Mutating a minibinder against a BRO family protein

The target is a BRO family protein from Rhodobacterales, possibly a single domain of it: MSTFKFHNIELRTILIDGEPWFLAVDVCKAIGVTSRTAYQKLAADERSTVQRMYCGLQPGKPLVTINEQGLYRLTMRSNKSQAKEFQDWVTGTVLPAIRKDGG

The starting binder is: SLDFLIDYFDQYLPDDDEVEKSSEYSEKERKRIRRMYDIFDEFVETEDSKKRKRLAKELLSLLEEYRKASKNYPPELLDEAIEEMREILKNN

Modelled complex:
């Protein structure tokens, strides 16, 4: 699990079959929505779950993850200026870093 | 802080599927939890300061009712969420 820092928010990222999945709660904090609202807007193939113990966390509800397509859906449809800034950071910094390490 | 409240609702408050499937919840309890989620979503997402203050007051009342009426775990985190809501209202 990799962590990227956007302002005061840490974006936790998991690679599954070479594809990035982001913890939904981290994305939602960055763009000003709740995880429940985000989960309802996403297609089934844009969202998943991981067990908290897999991420080294105490047991509890499974963590919701979203993929790159889901992240674009949430950020591109948001009216908040912070969401655009976050999207630009993900495409300009996070995804290039993940692709460089993967490639 | 708001980050703590977001984490509480994301990680510890029972979600819609859990309350619908479990026989431990009465219909009144299910309705309260669903309302807590609805109010919290609006509270986080609204940019209207008057509406946000009203939603915060309603959410605090719902959290206090939930604390009295249900077997939520861990109760220490719920108590902290209640205190965070009180601090938000105090500073507004």
């Amino acid at each position: 699990m990799s962590t990227f820092k956007f302002h005061n928010i840490e974006l936790r990222t998991i690679l599954i079959d070479g594809e990035p999945w982001f913890l939904a709660v981290d994305v939602c904090k960055a763009i000003g929505v709740t995880s429940r609202t985000a989960y309802q807007k996403l297609a089934a193939d844009e969202r998943s779950t991981v067990q908290r113990m897999y991420c080294g966390l105490q047991p509890g509800k499974p963590l919701v993850t979203i993929n790159e397509q889901g992240l674009y859906r949430l950020t591109m449809r948001s009216n908040k200026s912070q969401a655009k800034e976050f999207q630009d950071w993900v495409t300009g910094t996070v995804l290039p870093a993940i692709r460089k390490d993967g490639g | 802080s708001l980050d703590f409240l977001i984490d509480y609702f994301d990680q510890y408050l029972p979600d819609d599927d859990e309350v619908e499937k479990s026989s431990e919840y009465s219909e009144k309890e299910r309705k309260r939890i669903r309302r807590m989620y609805d109010i919290f979503d609006e509270f986080v997402e609204t940019e209207d300061s008057k509406k946000r203050k009203r939603l915060a007051k309603e959410l605090l009342s719902l959290l206090e009712e939930y604390r009295k009426a249900s077997k939520n775990y861990p109760p220490e985190l719920l108590d902290e969420a209640i205190e965070e809501m009180r601090e938000i209202l105090k500073n507004n």

All structures and binding effects here are computed, and none has been measured.

Is binding predicted to be better after E45W+E47W, or not? Not. It is far worse. The binder's Glu45, in helix 3, rests against target Val33 and Thr37, hydrogen bonds to Thr37, and uses its backbone to bond to target Lys80. Glu47, in the following loop, only grazes that lysine. With tryptophan at both positions, no reliable binding arrangement emerges. Added bulk or lost negative charge could be responsible, and neither mutation can be blamed alone. The starting sequence remains the working design, the best so far and the basis for each comparison.

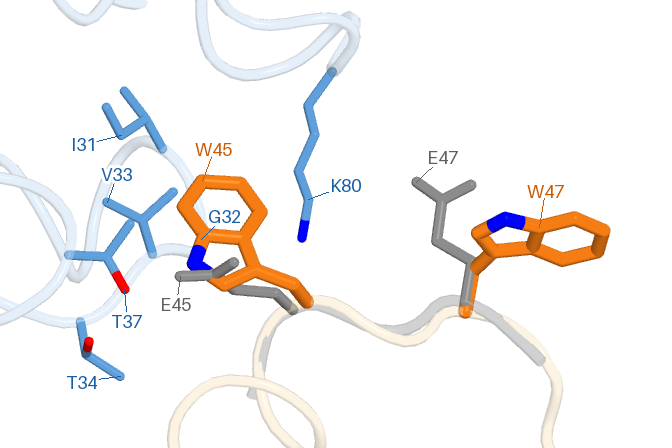
E45W+E47W is laid onto the earlier design's pose near target Val33, Thr37 and Lys80, with old side chains gray, new ones orange and target residues blue. These views use one predicted model apiece and draw its polar contacts as dashes; some don't hold up in repeat predictions, and the text doesn't count them.

Can I order E45D without worrying about losing binding? Yes, binding is predicted to hold about steady. The shorter aspartate gives up the links to target Val33 and Thr37 and just brushes Lys80. Meanwhile, binder Val44 gains a backbone hydrogen bond to Lys80 and binder Asp41 settles against target Arg36, though binder Gln11 fits less closely against target Arg52. Glutamate's full reach therefore seems dispensable when the charge is kept. With no clear gain, Glu45 stays.

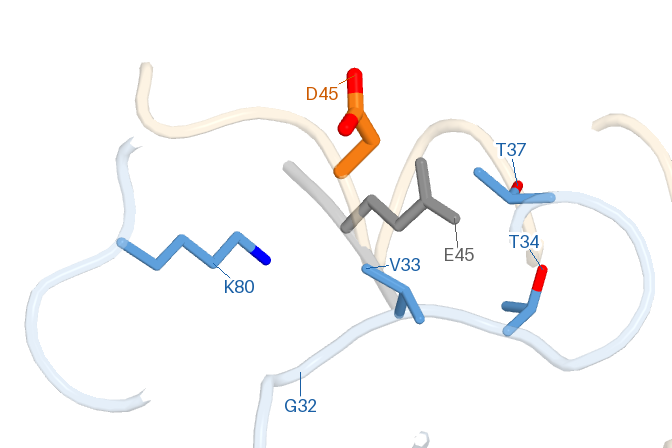
E45D is shown with target Val33, Thr37 and Lys80.

Could you tell me how binding shifts, if at all, with D7T? It shifts upward in the prediction. Asp7, in the binder's first helix, forms a salt bridge with target Lys29, and threonine replaces this with a hydrogen bond. Binder Asp10 also moves against target Ser35, while binder Gln11 and Glu45 lose close contact with target Arg52 and Val33, respectively. These trades do not clearly explain the gain, but they suggest that a neutral polar group can serve here. D7T joins the working design.

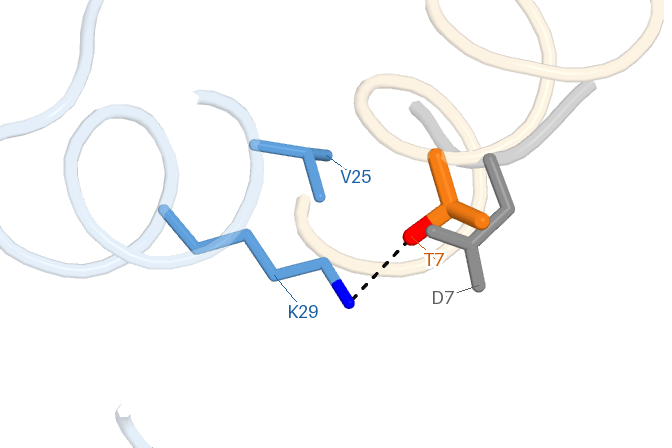
D7T is shown with target Val25 and Lys29.

Does I6H+D41Y improve predicted binding, or not? No, it makes it much worse. Binder Ile6, in helix 1, leans on target Lys29. Binder Asp41, in helix 3, sits against target Thr34 and Thr37, hydrogen bonds to Thr34 and forms a salt bridge with Arg36. The variant has no dependable placement on the target. Tyrosine cannot make that salt bridge, and histidine is more polar than isoleucine, so either mutation could contribute. Both are discarded.

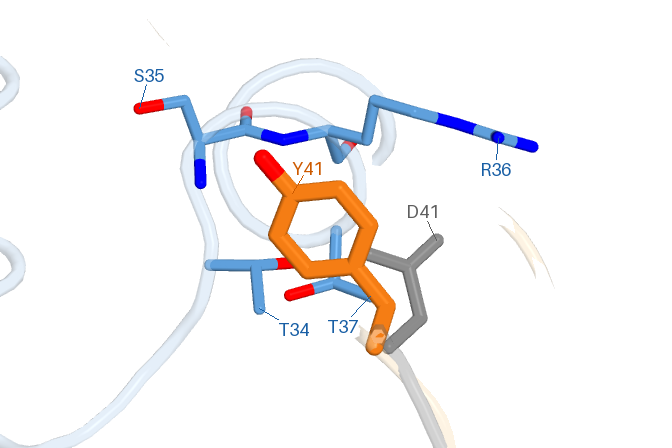
D41Y is laid onto the earlier design's pose beside target Thr34, Arg36 and Thr37.

Can I order F40W and expect to keep binding? No, binding is predicted to drop sharply. The ring of binder Phe40, in helix 3, lies against target Thr34, and with tryptophan the model cannot settle on a complex. Both residues are aromatic, so the larger ring system may fit poorly, either against the target or among the binder's own helices. Phe40 is retained.

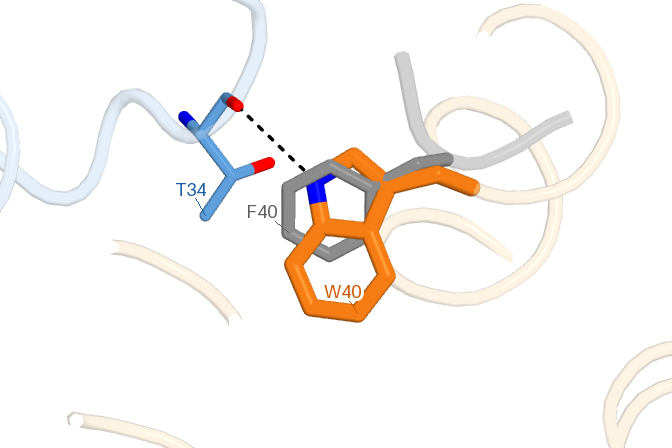
F40W is shown with target Thr34.

How does binding shift, if at all, with the I6F variant? It is predicted to rise. Like isoleucine, phenylalanine rests against target Lys29, and its flat face plausibly suits the hydrocarbon stem of the lysine. The surrounding helix adjusts as well. Binder Asp3 turns a simple contact with Lys29 into a salt bridge, binder Gln11 gains a backbone-to-backbone hydrogen bond with target Lys61, and binder Tyr12 meets target Gly60. In exchange, Thr7 loses its bond to Lys29 and Asp10 fits less closely against target Ser35. The benefit may come from this reseating as much as from the ring itself. I6F is carried forward alongside D7T.

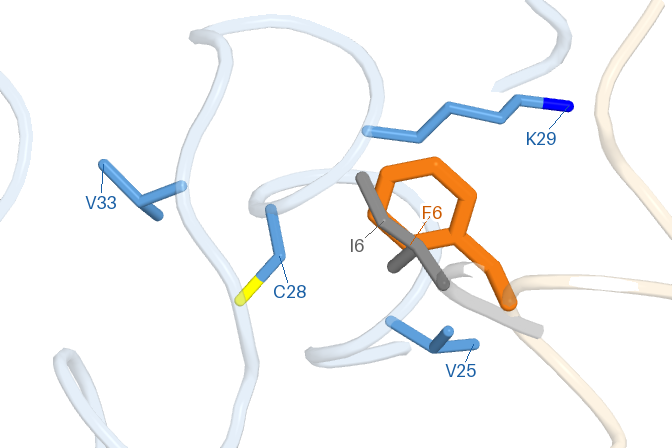
I6F is shown with target Val25, Cys28, Lys29 and Val33.

Is binding expected to be better after D3Y, or not? Not. It is a great deal worse. Asp3, near the start of the binder's first helix, now has a salt bridge to target Lys29. Tyrosine removes the charge and adds bulk, and no convincing complex is found. A small acid appears to suit this spot better than another ring, so Asp3 stays.

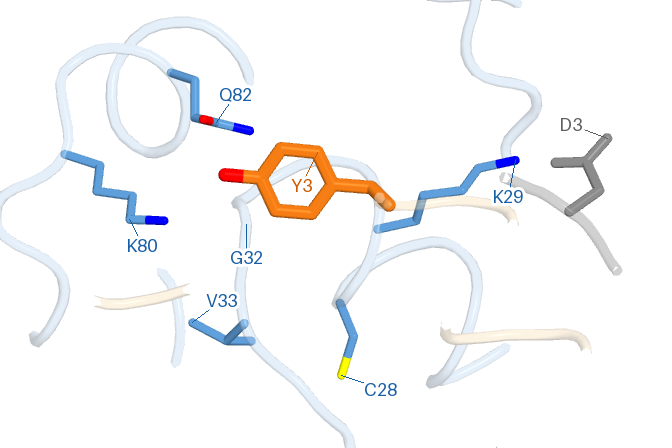
D3Y is laid onto the earlier design's pose near target Cys28, Lys29 and Lys80.

Can I order E45L+Y73D without worrying about weaker binding? No, the prediction is for a large loss. Binder Glu45 hydrogen bonds to target Thr37 and Lys80, whereas leucine only skims Gly32, Val33 and Lys80. Tyr73, in a binder loop, hydrogen bonds to the backbone of target Pro59, while the much shorter aspartate makes no lasting contact. Binder Phe9 and Gln11 also lose their backbone bonds to target Lys61, and Tyr12 loses its bond to target Arg52. The disruption is widespread and cannot be divided between the mutations. Neither is kept.

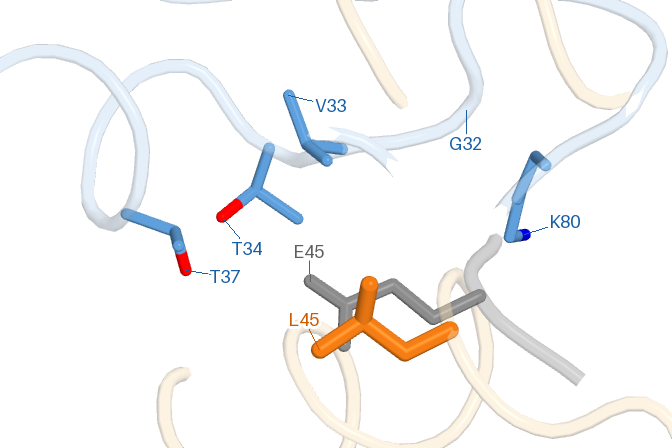
E45L is shown with target Gly32, Val33, Thr37 and Lys80.

Could you tell me which way binding moves, if at all, with F6K+E45Q? It moves far downward in the prediction, and the binder's position becomes uncertain. Lysine at binder position 6 replaces the ring against target Lys29 with a like charge, which could repel it. Glutamine at 45 could in principle keep glutamate's hydrogen bonds to target Thr37 and Lys80, but it lacks the negative charge. Both mutations make the binder more positive near target lysines, a plausible shared cause. The working design is unchanged.

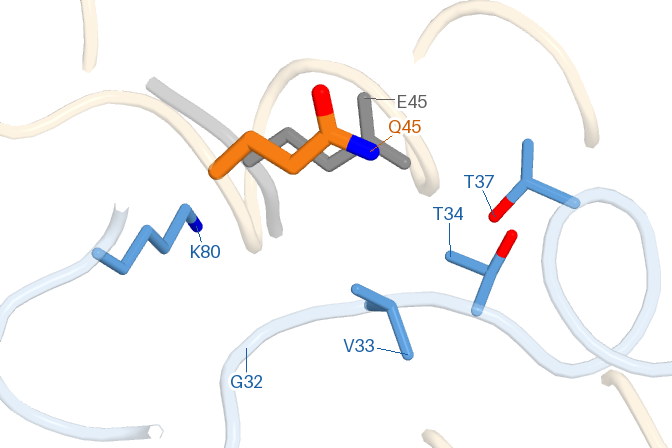
E45Q is laid onto the earlier design's pose near target Thr37 and Lys80.

Is predicted binding better after Y12Q, or not? No, it is far worse. Tyr12, at the end of the binder's first helix, hydrogen bonds to target Arg52 and lies against both that arginine and Gly60. With glutamine, no trustworthy arrangement is obtained. An amide can still form hydrogen bonds, so the missing ingredient is probably the ring's broad surface or its reach. Tyr12 stays.

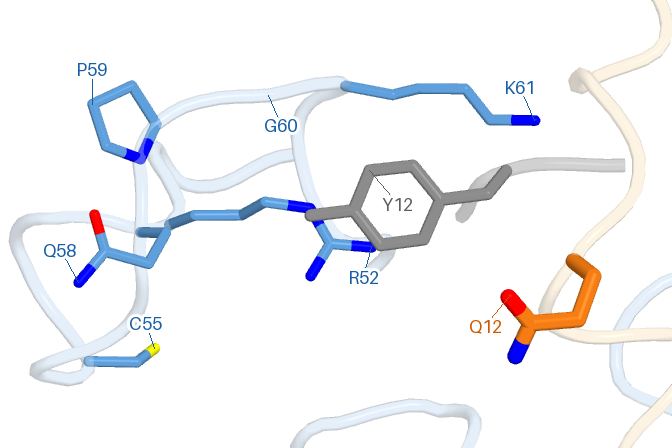
Y12Q is shown with target Arg52, Gly60 and Lys61.

Can I order D15Q+D16T and count on keeping binding? No, binding is expected to drop. Asp15, in a binder loop, forms a salt bridge with target Lys61, and Asp16, in helix 2, forms one with target Arg36. Their neutral replacements make only glancing contact with those partners. The backbone bonds from binder Phe9 and Gln11 to Lys61 also disappear, as does the contact between binder Tyr12 and target Gly60. The acids may help hold this region in register, although their separate contributions are unknown. Both aspartates remain.

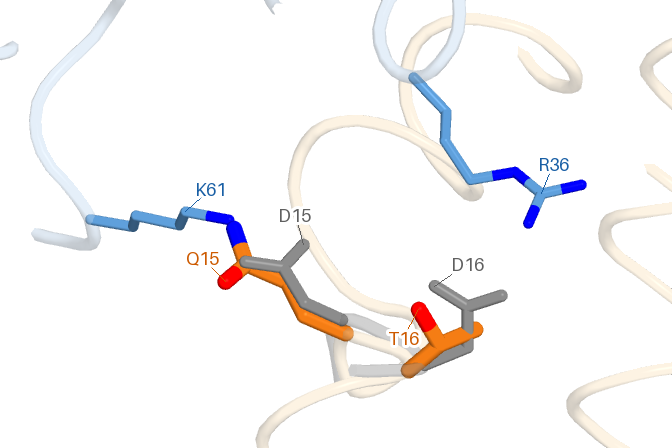
D15Q+D16T is shown with target Arg36 and Lys61.

How does the D41W variant shift binding, if it does? Predicted binding shifts steeply downward. Binder Asp41 nestles against target Thr34, hydrogen bonds to it and pairs its charge with Arg36. Tryptophan leaves the binder without a well-defined seat. This echoes the earlier variant containing D41Y, but here the mutation acts alone, which strengthens the inference that the site favors a compact acid over a large ring. Asp41 is kept.

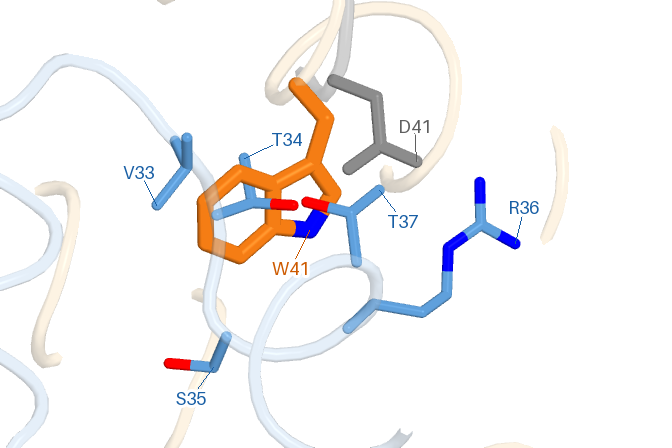
D41W is laid onto the earlier design's pose beside target Thr34 and Arg36.

Does D10W make modelled binding better, or not? It does not; it makes it much worse. Asp10, in the binder's first helix, touches target Val25 and hydrogen bonds to Ser35 and Tyr39. The tryptophan variant yields no credible complex. Its side chain cannot accept hydrogen bonds as a carboxylate does, and it may also crowd the site. The mutation is dropped.

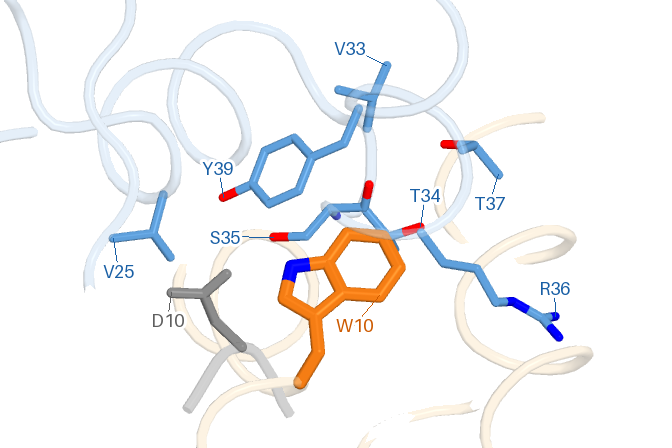
D10W is laid onto the earlier design's pose among target Val25, Ser35 and Tyr39.

Can I order F9Y without fear of losing binding? No, a large drop is predicted, with no reliable fit to the target. Binder Phe9, in helix 1, hydrogen bonds to target Lys61 through its backbone, which tyrosine shares, so the contacts do not explain the result. One possibility is that the extra hydroxyl disturbs the binder's own packing. Phe9 stays.

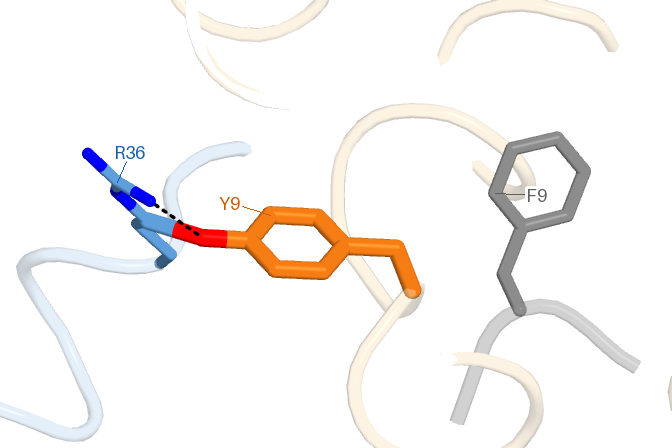
F9Y is shown with target Arg36.

Could you say how binding shifts, if at all, with D10G? It falls a long way in the prediction, and the complex is again poorly defined. Glycine removes the binder side chain that meets target Val25, Ser35 and Tyr39, and it can also loosen a helix. Since the largest and smallest replacements both fare badly, crowding alone is an unlikely explanation. The common loss is aspartate's charged, hydrogen-bonding group, and Asp10 is retained.

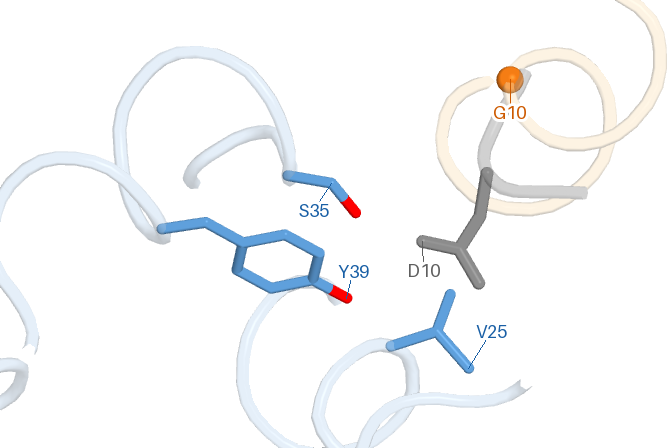
D10G is laid onto the earlier design's pose near target Val25, Ser35 and Tyr39.

Is binding predicted to be better after E45T, or not? Not. It is worse. Binder Glu45 bonds to target Thr37 and, through its backbone, to Lys80, while threonine only lightly meets Gly32 and Lys80. Aspartate gave up those bonds earlier at no clear cost, so their loss is probably not the whole story. Negative charge may matter more, and threonine is also a poor helix former. Glu45 remains.

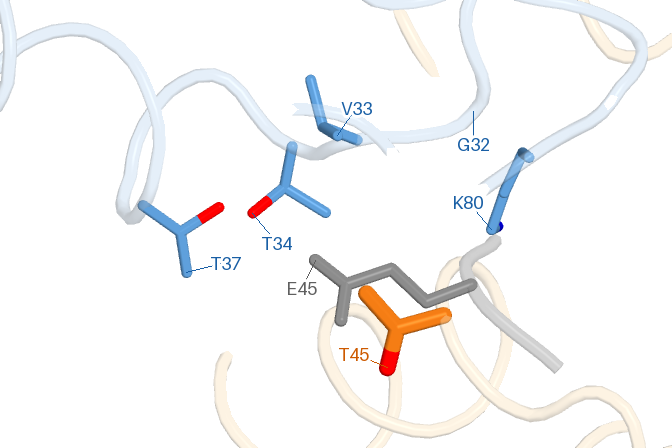
E45T is shown with target Gly32, Thr37 and Lys80.

Can I order Q11F without putting binding at risk? No, binding is expected to fall substantially. Binder Gln11, in helix 1, touches target Arg52 and Leu63, hydrogen bonds to Arg52 and shares a backbone bond with Lys61. Phenylalanine keeps the surface contacts and adds target Val25, but loses the hydrogen bonds. Other links break too: binder Asp10 to target Tyr39, Asp15 to Lys61, and Tyr73 to Pro59. The extra hydrophobic contact apparently cannot make up for the disturbed polar network. Gln11 is kept.

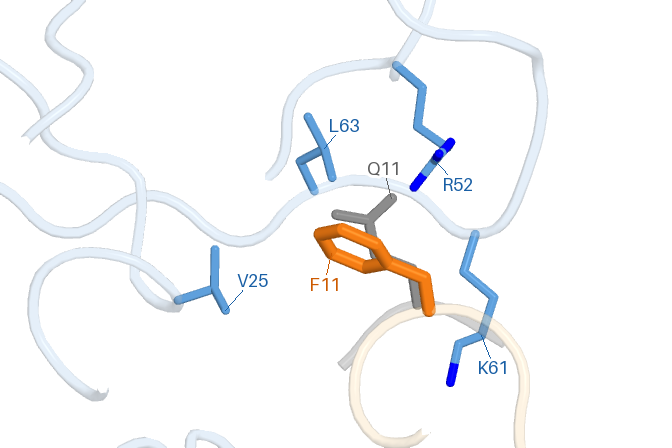
Q11F is shown with target Val25, Arg52, Lys61 and Leu63.

How does binding shift, if at all, with T7D+V44I? It shifts upward in the prediction. Binder Thr7 has had no stable target contact since Phe6 arrived, and restoring aspartate brings back the salt bridge with target Lys29. In helix 3, isoleucine keeps valine's contacts with target Gly32, Val33 and Thr34 and its backbone bond to Lys80, perhaps filling the space more fully. Binder Asp10 also returns against target Ser35. Neither mutation can be credited alone, especially as threonine was preferred at position 7 in the earlier setting. Both enter the working design.

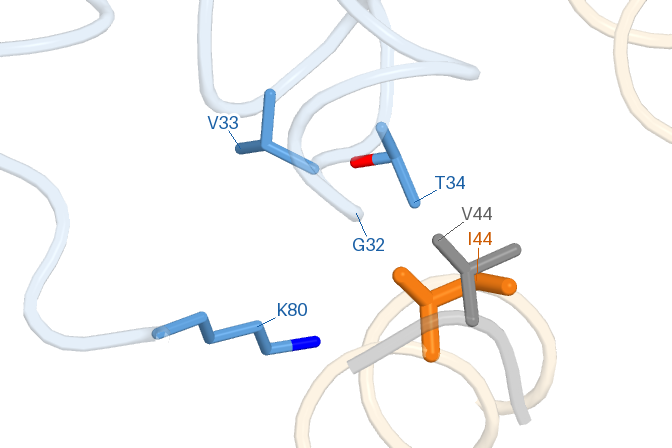
V44I is shown with target Gly32, Val33, Thr34 and Lys80.

This is the best design overall, differing from the start only by I6F+V44I, with far better predicted binding and a confidently modelled interface: SLDFLFDYFDQYLPDDDEVEKSSEYSEKERKRIRRMYDIFDEFIETEDSKKRKRLAKELLSLLEEYRKASKNYPPELLDEAIEEMREILKNN

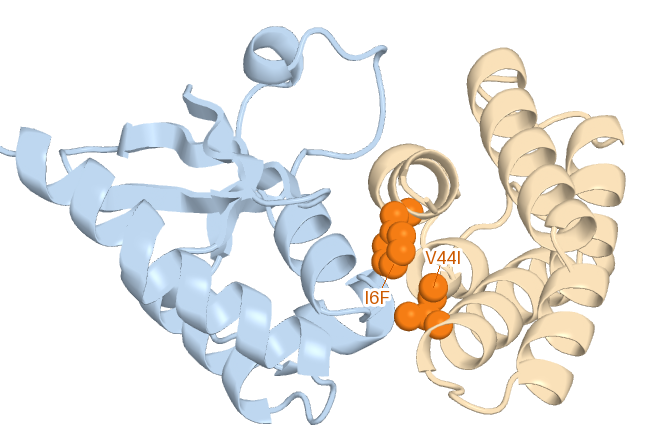
The whole final complex is shown with the target pale blue, the binder pale orange and the side chains that differ from the start as orange spheres.

The predictions favor a binder that meets this target's basic residues with acids. Binder Asp3 and Asp7 sit by target Lys29, Asp15 pairs with Lys61, and Asp16, Asp38 and Asp41 pair with Arg36. Position 7 can also take threonine, depending on its surroundings. Position 45 does best with an acid, even though it makes no steady contact in the final complex.

Helix 1 supplies a polar network that is best preserved, with Asp10 bonding to target Ser35 and Tyr39, Gln11 and Tyr12 bonding to Arg52, and the nearby binder backbone holding Lys61. Hydrophobic side chains are favored at particular spots: phenylalanine at 6 against target Cys28 and Lys29, phenylalanine at 40 against Thr34, and a branched residue at 44 over Gly32 to Thr34.

The predictions argue against placing large rings at binder positions 3, 10, 11 or 41, stripping the side chain from 10, removing the ring at 12, or neutralizing 15 and 16 together. Even conservative aromatic swaps at 9 and 40 are disfavored.